Mutations in a nanobody designed against a bacterial anti-anti-sigma factor

The target is a bacterial anti-anti-sigma factor, a type of protein that helps regulate transcription. The site is a surface of strands, loops and short stretches of helix, addressed here by a 121-residue nanobody. All structures and effects on binding are a model's estimates, presumably reasonable but not measured.

Target sequence: MGVPLIEHDRYLLVPIQSRLTDTELSELRAALLRWVREQHPRGVMIDVTLLDVLDAYAVRTLSDVGHWARLGGAPTVVVGIRSEVAQAMDRFGLAFEEVATAPNWAEGLRVLAESA

Starting nanobody: QVQLVESGGGLVQAGGSLRLSCAASGFTFDIEMVWWYRQAPGKEREWVAAILPDGGITWYADSVKGRFTISRDNAKNTVYLQMNSLKPEDTAVYYCNVRVNVSPDDVDAYWGQGTQVTVSA

Residues are numbered sequentially along each chain, without an antibody scheme. At the outset, the nanobody's CDR3 loop lies against the target's Asp47, Thr49, Leu50, Gly80, Arg82, Ser83, Pro103 and Asn104. CDR1 meets target Pro15 and Trp105, CDR2 meets Ile6 and His8, and framework residues reach Pro4, Ile6, Gln17 and Leu50.

1. V107T is predicted to be damaging relative to the starting design. Val107 of CDR3 rests against the target's Thr49, Gly80 and Pro103, whereas the mutant cannot be placed reliably. Threonine swaps a methyl group for a hydroxyl, which may be poorly accommodated in this arrangement of the loop.

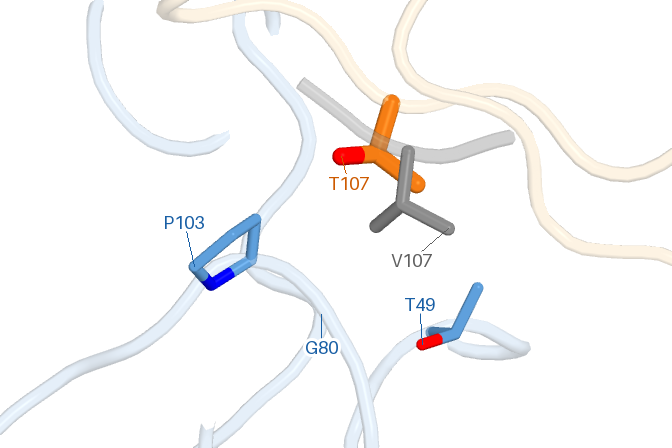
V107T beside target Thr49, Gly80 and Pro103, with the old side chain gray, the new one orange and target residues blue. Throughout, dashed lines are the polar contacts of just the one model drawn; the text counts only contacts that most of the models share.

2. R99E scores below the starting design. Arg99 of CDR3 forms a salt bridge with target Asp47 and lies along Thr49 and Leu50. Glutamate would bring a negative charge toward that aspartate, a plausible reason why no dependable binding mode emerges.

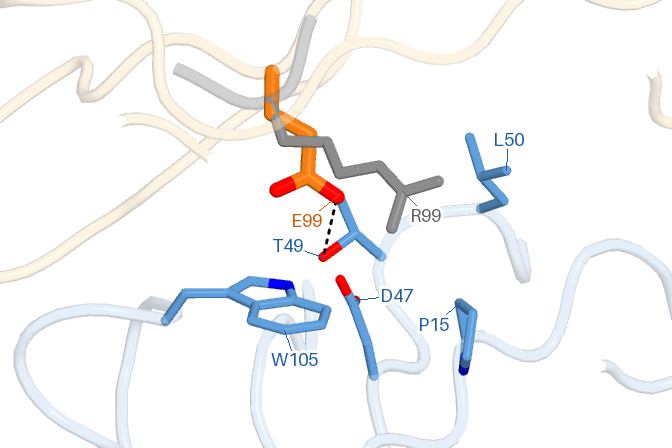
R99E with target Pro15, Asp47, Thr49, Leu50 and Trp105.

3. I57Y is predicted to be tolerated, and is not retained. Isoleucine and tyrosine at this CDR2 position both lean on target His8, so the aromatic ring appears to add nothing useful.

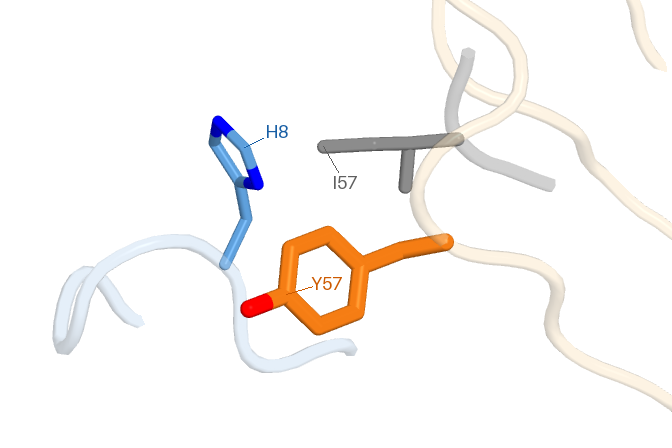
I57Y next to target His8.

4. D105F scores level with the starting design, which stays in place. The nanobody's Asp105, in CDR3, has no lasting contact with the target, and phenylalanine only grazes target Pro103. Neither side chain seems engaged enough to matter.

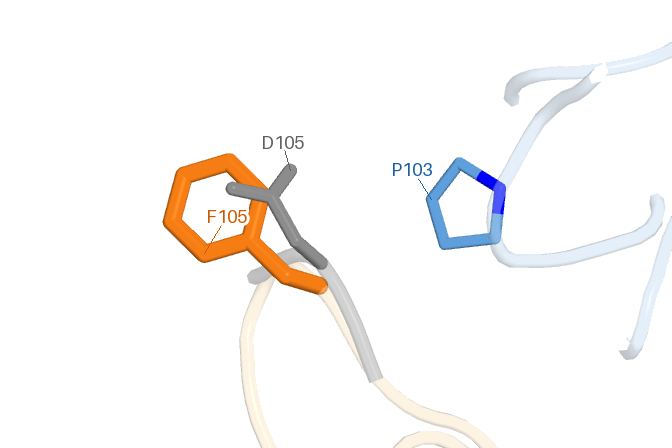
D105F near target Pro103.

5. For N101F, the predicted effect is damaging. Asn101 of CDR3 sits against target Asn104 and hydrogen-bonds to it, while the mutant's position on the target is uncertain. Phenylalanine cannot supply that bond, and its bulk may also be a poor fit.

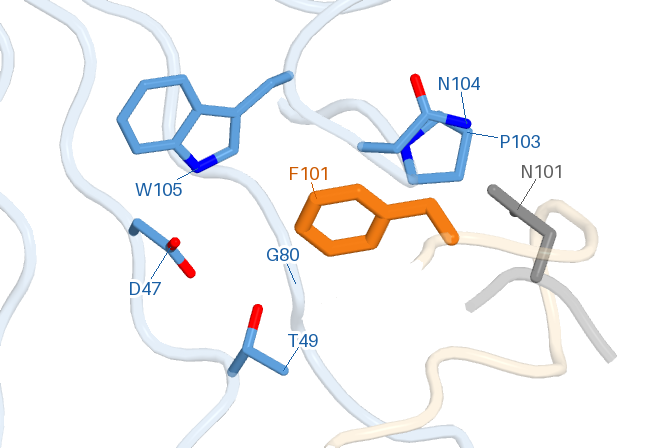
N101F among target Asp47, Thr49, Gly80, Pro103, Asn104 and Trp105.

6. R99H also scores below the starting design. The arginine's salt bridge with target Asp47 and its contacts with Thr49 and Leu50 give way to an unresolved interface. Histidine is shorter and mostly neutral, so merely avoiding a negative charge seems insufficient.

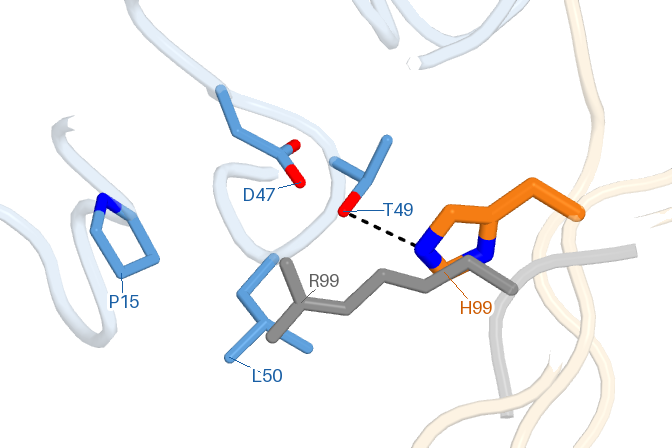
R99H with target Pro15, Asp47, Thr49 and Leu50.

7. V107N is predicted to be damaging. As with threonine, the valine's fit against target Thr49, Gly80 and Pro103 is replaced by no trustworthy arrangement. In the starting design, this spot appears to prefer a nonpolar side chain.

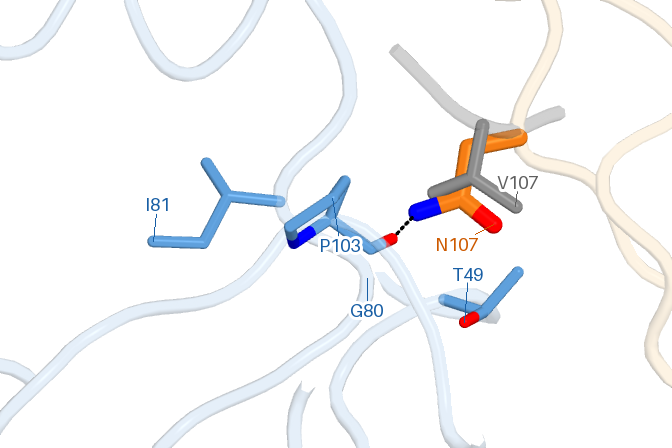
V107N with target Thr49, Gly80, Ile81 and Pro103.

8. I57A is predicted to be advantageous and becomes the best design so far. Alanine only brushes target His8, against which isoleucine rested. The contacts do not explain the gain, and simple crowding is doubtful because the larger tyrosine is tolerated.

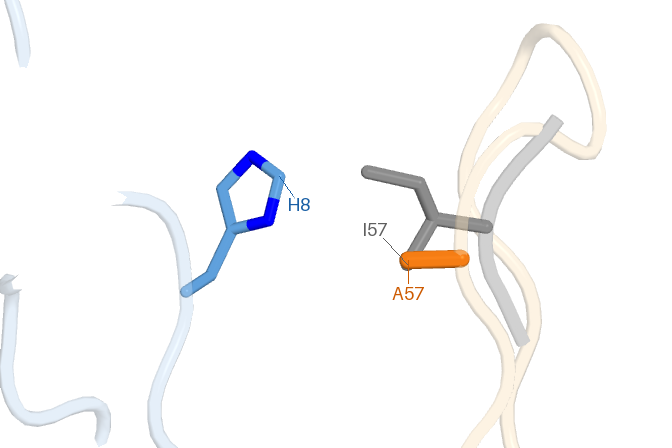
I57A next to target His8.

9. R99Y, added to I57A, scores far below the best design so far. Arginine pairs with target Asp47 and contacts Thr49 and Leu50, but tyrosine yields no credible placement. Glutamate, histidine and tyrosine all lack arginine's long, positively charged side chain, which suggests that the salt bridge anchors the interface.

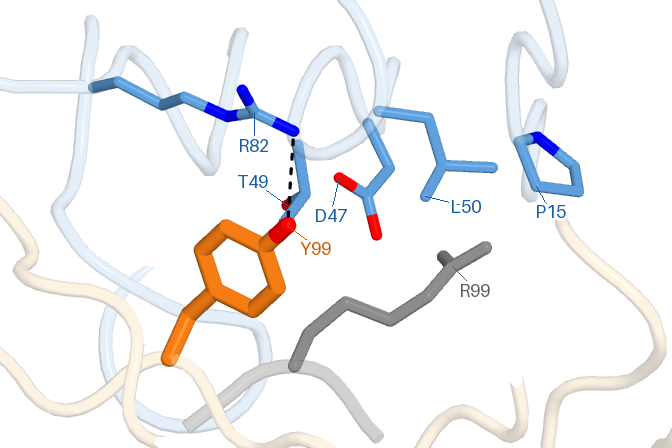
R99Y with target Pro15, Asp47, Thr49, Leu50 and Arg82.

10. D106T scores above the best design so far and is carried forward with I57A. In CDR3, threonine stays against target Ser83 but gives up the aspartate's hydrogen bonds to that residue's side chain and backbone. The nanobody also shifts: its Met33 and Leu52 reach target Ala106, and its Trp47 reaches target Trp105. Meanwhile its Trp35, Trp47 and Trp59 lose target Pro15, Pro4 and Ile6, respectively. The benefit may come from this repositioning more than from any local contact.

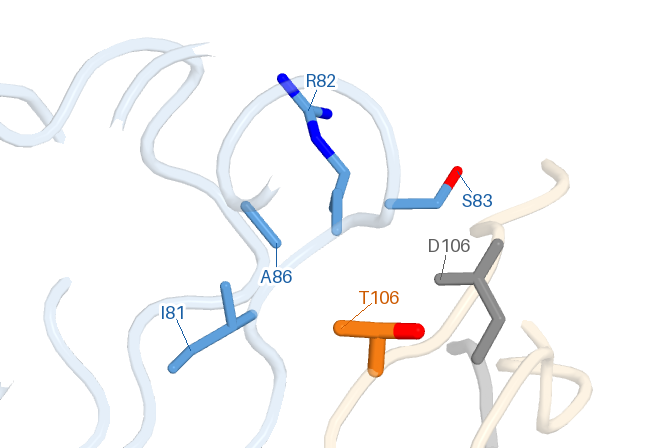
D106T with target Ile81, Arg82, Ser83 and Ala86.

11. The prediction for L52Y is damaging. Tyrosine at this CDR2 position keeps the leucine's contact with target Ala106, but the nanobody's Trp59 loses a contact with target Leu109. The larger ring may disturb the neighboring packing.

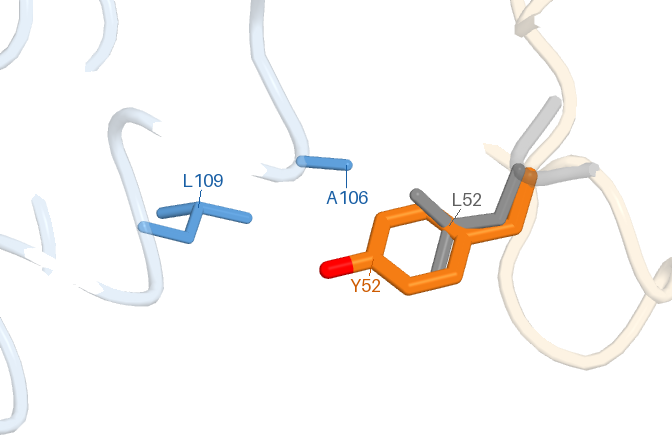
L52Y with target Ala106 and Leu109.

12. M33A scores below the best design so far. Met33 of CDR1 lies against target Trp105 and Ala106, whereas alanine makes no persistent contact. A long, flexible, nonpolar side chain suits the face of a tryptophan, and a methyl group is probably too short to reach it.

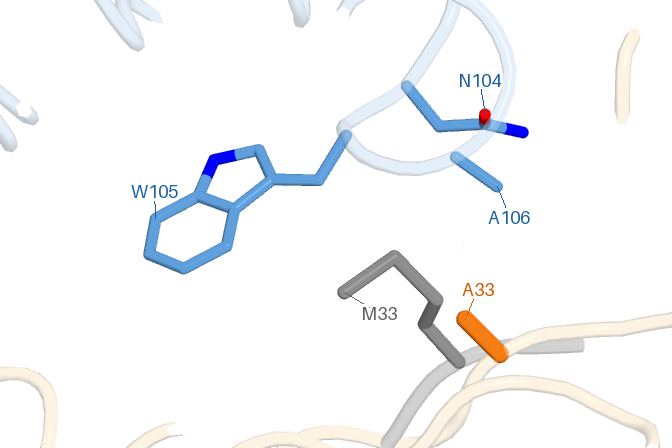
M33A with target Asn104, Trp105 and Ala106.

13. E32D is predicted to be strongly advantageous, making E32D+I57A+D106T the best design so far. Glu32 of CDR1 has no stable partner, while the shorter aspartate settles against target Asn104. The nanobody's Trp35 and Trp47 regain target Pro15 and Pro4; its Met33 and Leu52 leave target Ala106, and its Trp47 leaves target Trp105. Since the charge is unchanged, the gain probably reflects side-chain length and the altered seating.

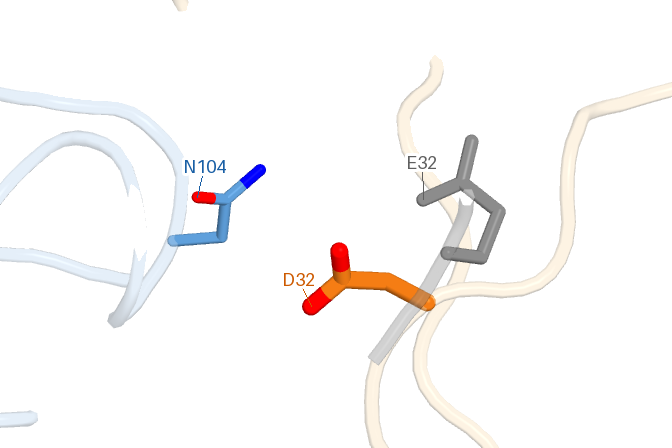
E32D beside target Asn104.

14. V107T, now in this background, is predicted to be tolerated but is not kept. Here Val107 contacts target Gly80, Arg82 and Pro103, and its backbone hydrogen-bonds to the backbones of Ile81 and Ser83. Threonine retains only the Gly80 contact and the Ile81 bond. However, the nanobody's Thr106 gains target Arg82, and its Asp108 bonds to the Ser83 backbone. This compensation may explain why a mutation that harms the starting design is now neutral.

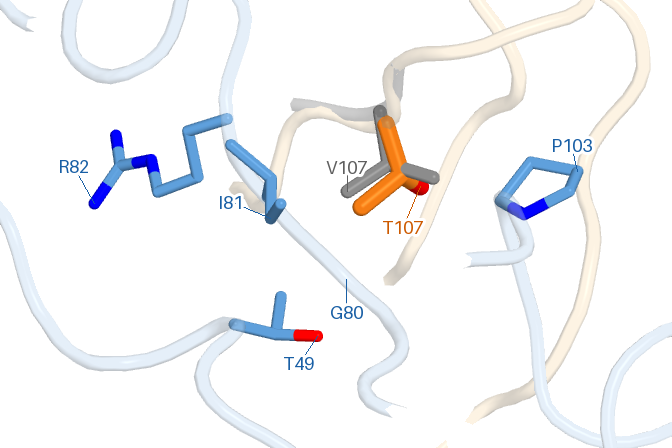
V107T with target Thr49, Gly80, Ile81, Arg82 and Pro103.

15. The reversion T106D scores below the best design so far. Aspartate restores the hydrogen bonds to target Ser83, and the nanobody's Tyr37, Trp59 and Arg99 pick up target Gln17, Ile6 and Leu50, respectively. Yet its Asp32 loses target Asn104, and its Val107 loses the backbone bonds to Ile81 and Ser83. Threonine thus appears to permit a loop arrangement worth more than the aspartate's own bonds.

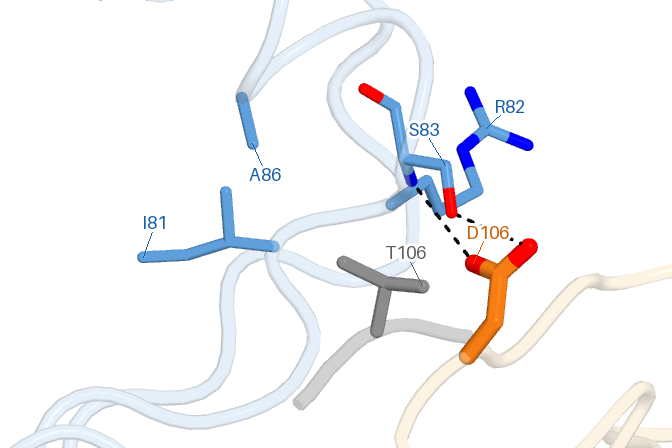
T106D with target Ile81, Arg82, Ser83 and Ala86.

16. N101S scores about the same as the best design so far and is not adopted. Serine preserves the hydrogen bond to target Asn104, and the nanobody's Glu44 gains a contact with target Met1. Set beside phenylalanine, this suggests that a small hydrogen-bonding side chain is sufficient.

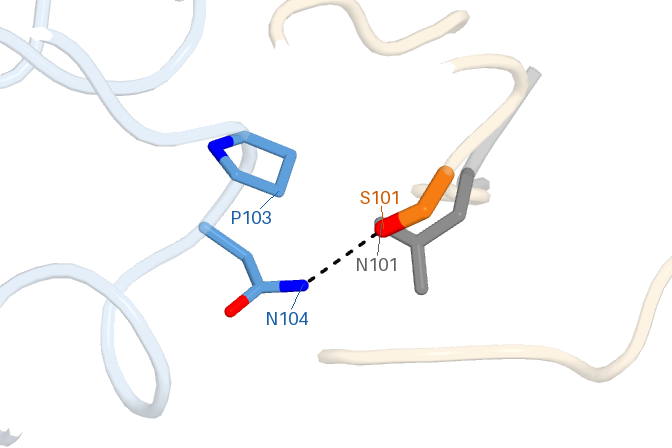
N101S with target Pro103 and Asn104.

The best design overall is E32D+I57A+D106T, which scores far above the starting nanobody and has a confidently predicted interface.

Final nanobody: QVQLVESGGGLVQAGGSLRLSCAASGFTFDIDMVWWYRQAPGKEREWVAAILPDGGATWYADSVKGRFTISRDNAKNTVYLQMNSLKPEDTAVYYCNVRVNVSPDTVDAYWGQGTQVTVSA

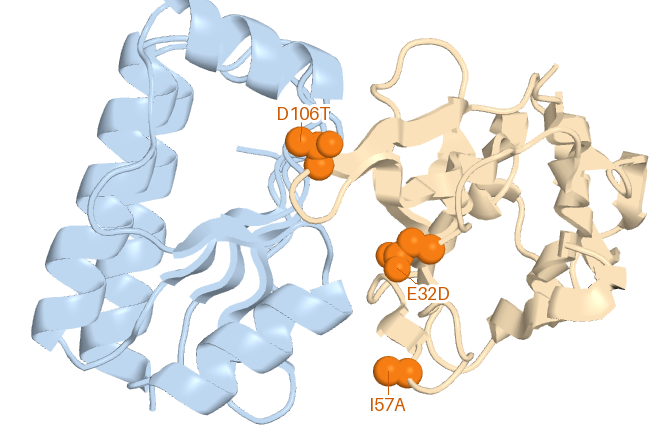
The final complex, with the target pale blue, the nanobody pale orange and the side chains that differ from the start as orange spheres.

For this target, the predictions favor a binder with arginine at position 99, paired with target Asp47 and hydrogen-bonded to Thr49. Target Asn104 is best met by a short aspartate at 32 and a small polar residue, asparagine or serine, at 101. Target Trp105 calls for a long nonpolar side chain such as methionine at 33. Threonine at 106 and valine at 107 suit the target's Gly80 to Ser83 stretch, where backbone pairing seems to outweigh side-chain bonds from 106. Alanine is preferred at 57, for reasons that remain unclear. The nanobody's Trp35, Tyr37, Trp47, Trp59, Asp108 and Trp111 complete the modelled interface, although their importance is untested.

The predictions argue against replacing Arg99, shortening Met33, returning aspartate to 106, or placing phenylalanine at 101 or tyrosine at 52. Polar residues at 107 are risky, with threonine tolerated only once the other mutations are in place.